Side-chain swaps in an antibody Fv modelled against ferredoxin VI

The target was ferredoxin VI from Caulobacteraceae: MPAVTFIQTDGTRQIVRIQAGASLMEAAVRAGVPGIEAKCRGGCACVTCHVYIEPHWRSELGAPSAMEESMLDFTAAVDARSRLSCQVRVTRACHGLIVQVPAEQRVLGL

The starting Fv, with its heavy chain (HC) and light chain (LC) each numbered sequentially, was: VH: QVQLKQSGPGLVQPSQSLSITCTVSGFSLTLYNVHWVRQSPGKGLEWLGVIYAIGISEYNTPFTSRLSINKDNSKSQVFFKMNSLQSNDTAIYYCARDQRGSPTTLGYWGQGTLVTVSA VL: DILLTQSPVILSVSPGERVSFSCRASQSIGTNLHWYQQRTNGSPRLLIKYASTSVSGIPSRFSGSGSGTDFTLSINSVESEDIADYYCQQRGGLVMTFGAGTKLELK

In silico complex, binder last:
Amino acid sequence: MPAVTFIQTDGTRQIVRIQAGASLMEAAVRAGVPGIEAKCRGGCACVTCHVYIEPHWRSELGAPSAMEESMLDFTAAVDARSRLSCQVRVTRACHGLIVQVPAEQRVLGL
Amino acid sequence: QVQLKQSGPGLVQPSQSLSITCTVSGFSLTLYNVHWVRQSPGKGLEWLGVIYAIGISEYNTPFTSRLSINKDNSKSQVFFKMNSLQSNDTAIYYCARDQRGSPTTLGYWGQGTLVTVSA
Amino acid sequence: DILLTQSPVILSVSPGERVSFSCRASQSIGTNLHWYQQRTNGSPRLLIKYASTSVSGIPSRFSGSGSGTDFTLSINSVESEDIADYYCQQRGGLVMTFGAGTKLELK
Repeated sequence: MPAVTFIQTDGTRQIVRIQAGASLMEAAVRAGVPGIEAKCRGGCACVTCHVYIEPHWRSELGAPSAMEESMLDFTAAVDARSRLSCQVRVTRACHGLIVQVPAEQRVLGL
Repeated sequence: QVQLKQSGPGLVQPSQSLSITCTVSGFSLTLYNVHWVRQSPGKGLEWLGVIYAIGISEYNTPFTSRLSINKDNSKSQVFFKMNSLQSNDTAIYYCARDQRGSPTTLGYWGQGTLVTVSA
Repeated sequence: DILLTQSPVILSVSPGERVSFSCRASQSIGTNLHWYQQRTNGSPRLLIKYASTSVSGIPSRFSGSGSGTDFTLSINSVESEDIADYYCQQRGGLVMTFGAGTKLELK
């Protein structure tokens, strides 16, 4: 199973082994990774699953879809690395993926 | 080819309303957000708000009581309406969309609509 | 709101010279800083995104650097077509803001 490392803003690291084909958000929530939530029922209608992933991983993860890009405009602290973890599928080639968790998530009122 | 075409220039009397239609082509309003920005000599470039692909609008704080942004996805039109205009609302008003792959950027801009609020 | 302060207000240079534009943010915005060119009577044009990332179709003489609060746009050899106003913009927070601009003019 690919191993993914989640890094908090304080530098705390968590290594999570993920079933290939799972979403990054589902794995993080199941493992209890602080700062990633699935409050919007996975519909990409909220932004509680914002993470940072280095762009060179796009060859393995794919680029964000147009819908993911539009939803990232909701998030605070967006930069070139920003992804919605509910939209990221983990494959066996993702072993060693480093995911940085933002300090805060924006919560939509719906 | 992405395009945003705005309805033409306006002369507005004080305390009246401004309406601008931004007609888009080359992309779907169900997939992209459209921002509104104005430019004036006194305040430069000023973000007014956004309508998101999912249909939710957000407004910059000074405008929340008098600005509404709506859209018709099937007509590819975004509707900007601002009430209670005063002389300091004289500006060029733009609609804009992000650069593909680059959220928070404004890679595509309308041609601008000059709005003059008469004294 | 995050204030962006651009300096100088006006840059006057000769063709072929290197120029730099400064943008300082009132708090850290990471790399969420974008640069625009606006020619007379034109709409803004995105030049550099995320502080230093190239935009397709923009001449290679344009480059950007910086992170946190201090950002620089550079033109390594100014051409006459570069006469314009230049703006920085951020949305590291939820309210998008712009700098007041720097005017580039030729001597």

All structures and effects on binding described here are a prediction model's estimates, presumably reasonable but not measured.

The first design combined HC L31I with LC T31L. In the parent, HC L31 lay against target A66, and LC T31 grazed target D79. Predicted affinity fell sharply. The Fv could no longer be placed reliably on the target, so no new contacts could be assigned. Branching closer to the backbone at HC 31, or a greasy leucine beside the target's aspartate, may have been unfavorable.

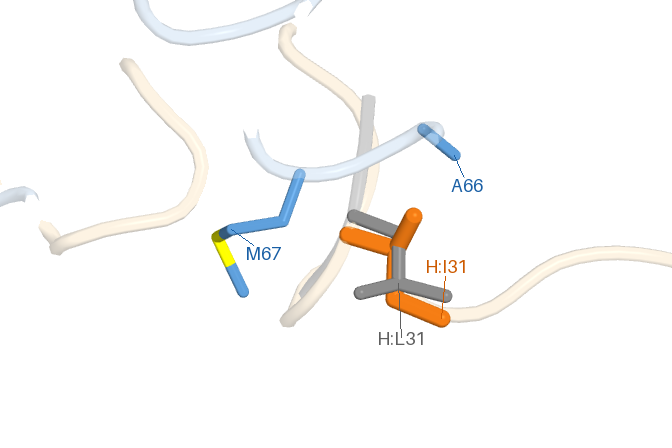
HC L31I is shown with target A66 and M67, with the old side chain in gray, the new one in orange and target residues in blue. Each close-up shows one of several predicted models, with close polar atoms joined by dashes; the text counts only contacts that most of the models share.

The second design paired HC Y32F with LC Y50R. The HC tyrosine had rested on target A66, and the LC tyrosine on target D79 and A80. The swaps were predicted to impair binding severely, and the modelled complex was too uncertain to interpret. An arginine near target D79 might have offered a charge pair, but any such benefit apparently did not offset the loss of a ring at one site and a hydroxyl at the other.

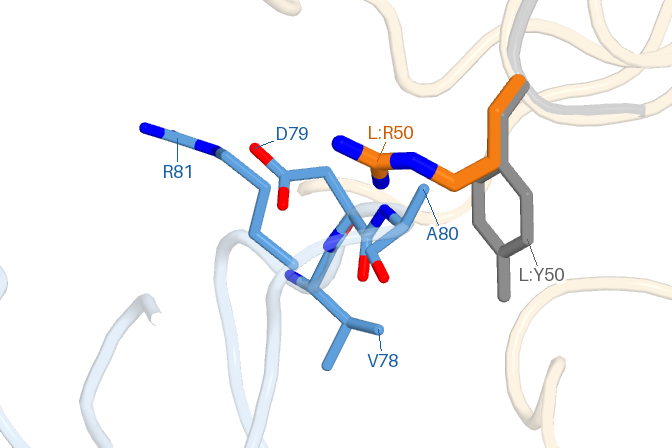
LC Y50R is overlaid on the parent's pose, with target V78, D79, A80 and R81.

In the third design, HC Y32F, next to target A66, was joined by HC P103L, which replaced a proline lying against target L72 and V78. This design was far inferior by the score and had no dependable binding mode. Proline restricts the backbone, so its loss may have loosened CDR-H3, although the swap at HC 32 could equally have been responsible.

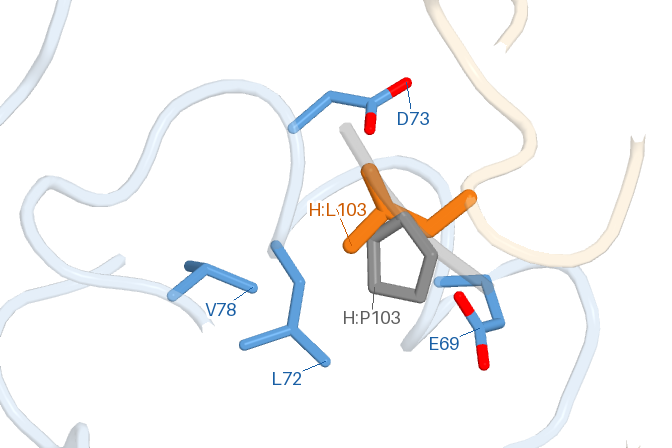
HC P103L is shown with target E69, L72, D73 and V78.

The fourth design carried HC L31I and HC G101R. The leucine had contacted target A66, while the glycine's backbone had formed a hydrogen bond with target E69. By the model, the Fv was much less likely to bind, and its position was unresolved. A contact made through a glycine backbone may depend on a loop shape that leaves little room for a side chain, even one of complementary charge.

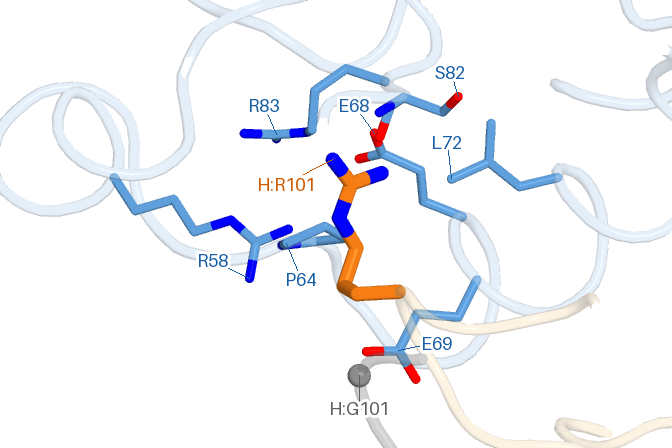
HC G101R is overlaid on the parent's pose, with target R58, P64, E68, E69, L72, S82 and R83.

The fifth design introduced LC N32L and LC L94F. The asparagine had hydrogen-bonded to the backbone of target V78, and the leucine had leaned on target R106. Predicted affinity fell, and no trustworthy interface emerged. A leucine side chain cannot replace the asparagine's hydrogen bond, which was one plausible cost.

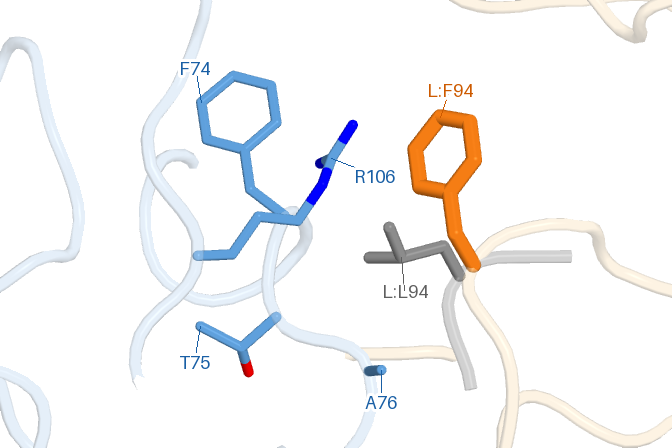
LC L94F is shown with target F74, T75, A76 and R106.

The sixth design combined HC H35Y and HC G101N. The histidine had hydrogen-bonded to target D73, and the glycine backbone to target E69. The pair was predicted to impair binding greatly. With the docking uncertain, the cause could only be guessed: tyrosine may have been too large for the histidine's site, or the loop may have needed the flexibility of glycine.

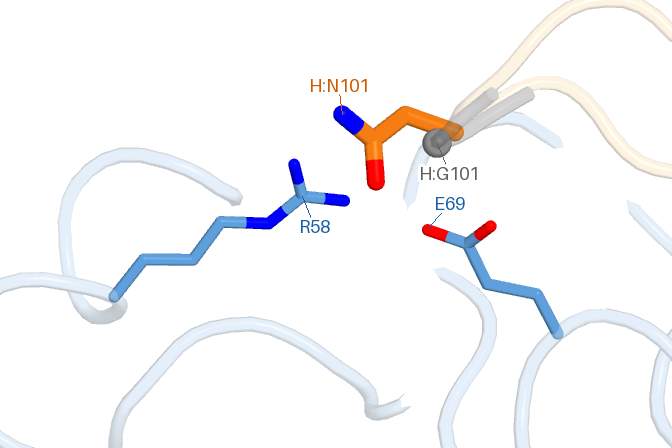
HC G101N is shown with target R58 and E69.

The seventh design exchanged two leucines for their isomer, through HC L31I at the contact with target A66 and LC L94I at the contact with target R106. It was inferior by the score and gave no reliable contacts to explain why. Every design containing HC L31I had lost ground, which cast suspicion on that swap, but it was never tested alone. The starting Fv remained the parent.

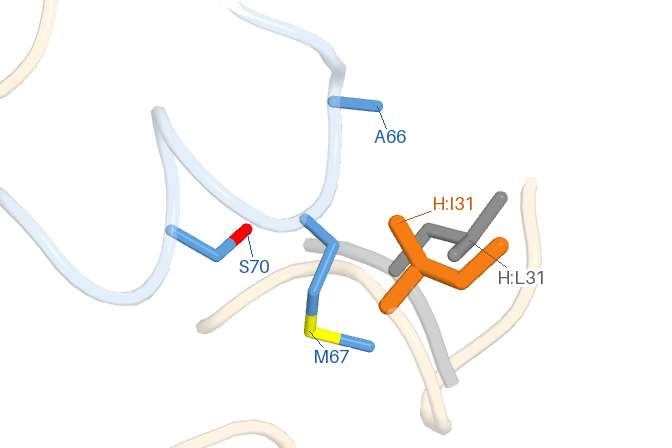
HC L31I is shown with target A66, M67 and S70.

The eighth design paired HC D98R with LC L94F. The aspartate had sat close to target E69, which is also negatively charged, and the leucine had touched target R106. Predicted affinity rose sharply, and both swaps were carried into the new parent.

HC R98 lay along target E69 and S70, formed a salt bridge with E69, and hydrogen-bonded to S70 and the backbone of A66. LC F94 kept the contact with target R106. Elsewhere, HC L31 gained a backbone hydrogen bond to target S70, HC A53 met target M67, and HC P103 traded target V78 for E69, while LC R91 lost its salt bridge to target D73. Turning repulsion into attraction at HC 98 was the likeliest source of the gain, though the two swaps were not separated.

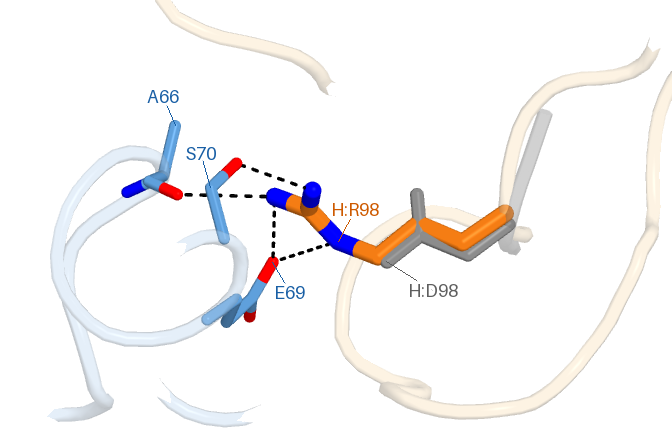
HC D98R is shown with target A66, E69 and S70.

The ninth design made the swaps HC R98G and LC G92A. The arginine had engaged target A66, E69 and S70, and the glycine had shared a backbone-to-backbone hydrogen bond with target A77. By the model, this design was less likely to bind than its parent. LC A92 preserved the backbone bond, but HC G98 made no consistent contact. HC R100 now reached target P64 and S65, which apparently did not compensate for the missing side chain.

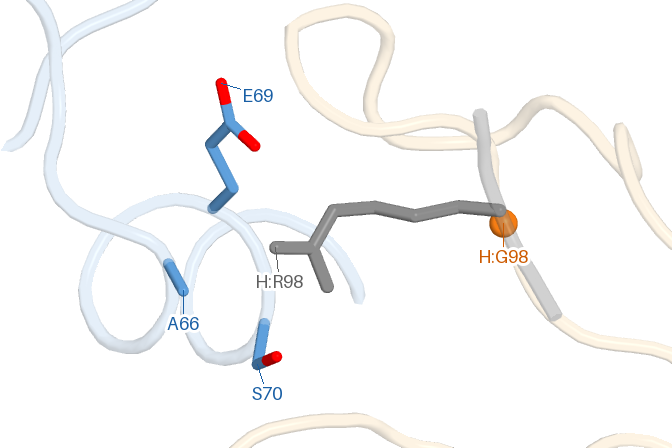
HC R98G is shown with target A66, E69 and S70.

The tenth design combined HC R98N, at the same arginine, with LC Y50F, at the ring that covered target D79 and A80. The swaps were predicted to impair binding. LC F50 retained both contacts, whereas HC N98 only brushed target E69. LC R91 regained its salt bridge to target D73, and HC A53 left target M67. The short, neutral asparagine probably could not span the surface that arginine had covered.

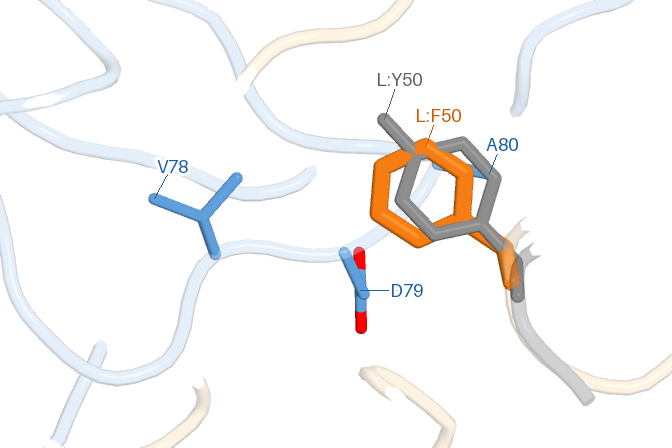
LC Y50F is shown with target V78, D79 and A80.

The eleventh design carried HC N33S and HC R98Y. The asparagine had touched target S70 and hydrogen-bonded to its backbone and to target D73, while the arginine had bonded to target A66, E69 and S70. The design was superior by the score and became the parent.

HC S33 kept only the hydrogen bond to target D73, and HC Y98 lay across target E69 and D73. HC R100 settled against target E69 and hydrogen-bonded to the backbone of P64. HC L31 gained a contact with target M67 but lost its bond to S70, and HC Y32 and A53 withdrew from target A66 and M67, respectively. A positive charge at HC 98 thus appeared dispensable, perhaps because a large ring filled the space while HC R100 paired with the glutamate. The serine's share of the gain was not isolated.

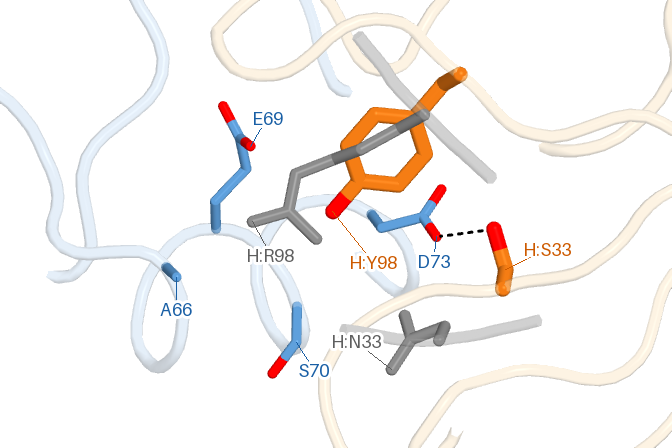
HC R98Y and HC N33S are shown with target A66, E69, S70 and D73.

The twelfth design introduced HC S102Y and LC N32Y. In the parent, the serine had only grazed target E69, and the asparagine target D79 and A80. Predicted affinity fell steeply. LC Y32 rested on target D79, HC Y102 still made scant contact with target E69, and HC T104 lost its hold on target V78. The added bulk may have displaced CDR-H3 while contributing little contact of its own.

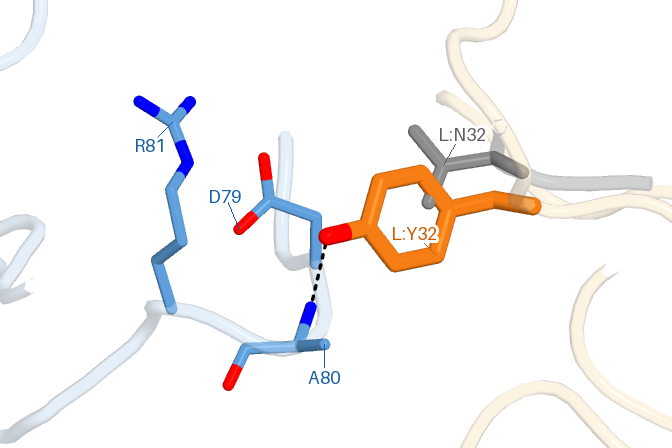
LC N32Y is shown with target D79, A80 and R81.

The thirteenth design paired HC T104D with LC R91S. The threonine had touched target V78, and the arginine had held target D73 through a salt bridge and a hydrogen bond to its backbone. By the model, binding became much less likely, and the complex had no well-defined arrangement. Both swaps made the Fv more negative opposite an acidic surface, so either could have contributed.

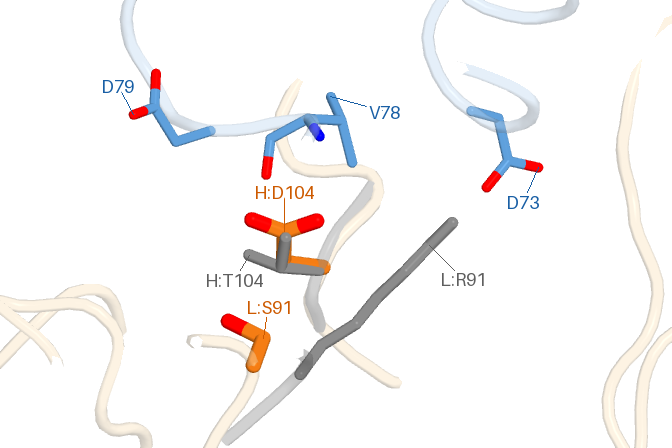
LC R91S and HC T104D are overlaid on the parent's pose, with target D73, V78 and D79.

The fourteenth design altered CDR-H2 with HC I54M and HC I56G. Both isoleucines had contacted target F74, and HC I54 also met target M71. The design was inferior by the score. HC M54 kept both contacts, but HC G56 had no stable partner, and HC P103 came away from target E69 and D73. LC R91 gained a bond to the backbone of target T75, and LC F94 reached target F74 and T75. These gains seemingly did not repay the lost packing.

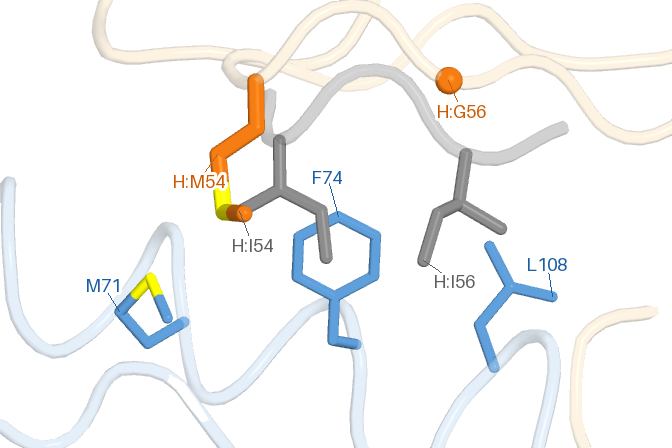
HC I54M and HC I56G are shown with target M71, F74 and L108.

The fifteenth design combined HC S102T and LC G93K, at residues that had lightly touched target E69 and A76, respectively. The swaps were predicted to impair binding severely. HC T102 stayed at the margin of target E69, and LC K93 found no lasting contact. HC L31 left target A66 and M67, HC I56 moved from target F74 to L108, HC Y52 also reached L108, and HC H35 bonded to target D73. The local contacts did not explain so large a drop, but the wider changes suggested that the Fv had shifted on the target.

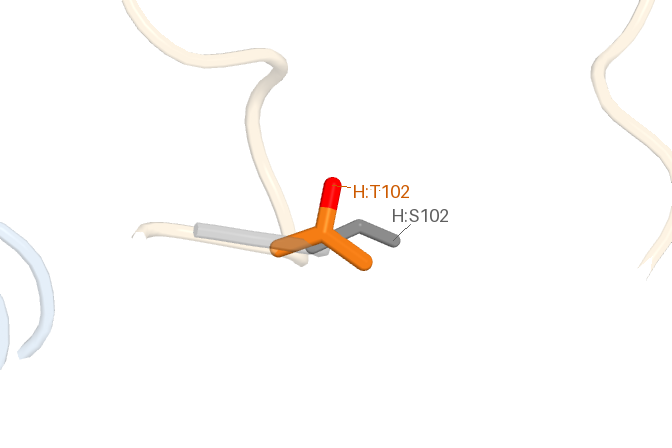
HC S102T is shown, with no target residue near enough to be drawn.

The best design overall was the eleventh, which differed from the start by HC N33S, HC D98Y and LC L94F. Its predicted affinity was far above that of the starting Fv, and its interface was modelled with confidence.

Its sequence was: VH: QVQLKQSGPGLVQPSQSLSITCTVSGFSLTLYSVHWVRQSPGKGLEWLGVIYAIGISEYNTPFTSRLSINKDNSKSQVFFKMNSLQSNDTAIYYCARYQRGSPTTLGYWGQGTLVTVSA VL: DILLTQSPVILSVSPGERVSFSCRASQSIGTNLHWYQQRTNGSPRLLIKYASTSVSGIPSRFSGSGSGTDFTLSINSVESEDIADYYCQQRGGFVMTFGAGTKLELK

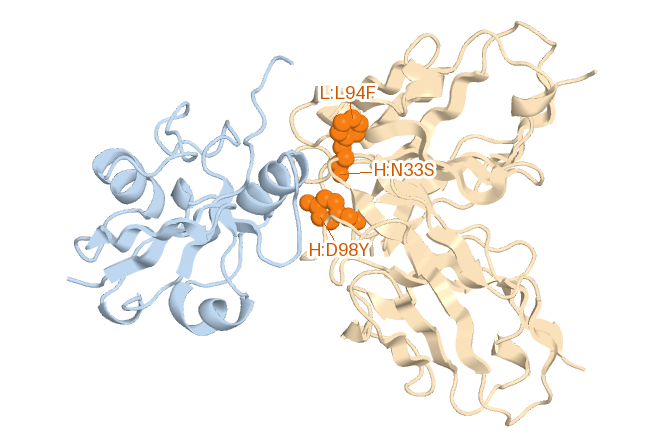
The whole final complex is shown with the target in pale blue, the Fv in pale orange and the side chains that differ from the start as orange spheres.

Taken together, the predictions favored a binder that covered the acidic face of the target's helix at E69 and D73. HC 98 was the most informative position: the better designs had a large, non-acidic residue there, either arginine or tyrosine (the latter alongside HC S33), and designs with aspartate, glycine or asparagine fared worse. In the best design, HC R100 formed a salt bridge with target E69 and LC R91 with target D73. The HC G101 backbone and the small, polar HC S33 added hydrogen bonds to these respective acids, and HC P103 lay against both.

Around this center, the predictions favored nonpolar contact: HC L31 on target A66 and M67, the aromatic HC Y52 and aliphatic HC I54 and I56 around target F74, HC T104 on target V78, and LC Y50 on target A80. HC E58 supplied an acid where the target offered a base, R106. LC F94 was carried along without clear evidence of a benefit of its own.

The predictions disfavored designs that added negative charge opposite the target's acids, replaced the glycine or proline of CDR-H3, put isoleucine at HC 31, removed the side chain at HC 56, or enlarged the marginal residues HC S102, LC N32 and LC G93. Because every design carried two swaps, these preferences were firmer for the pairs than for any single swap.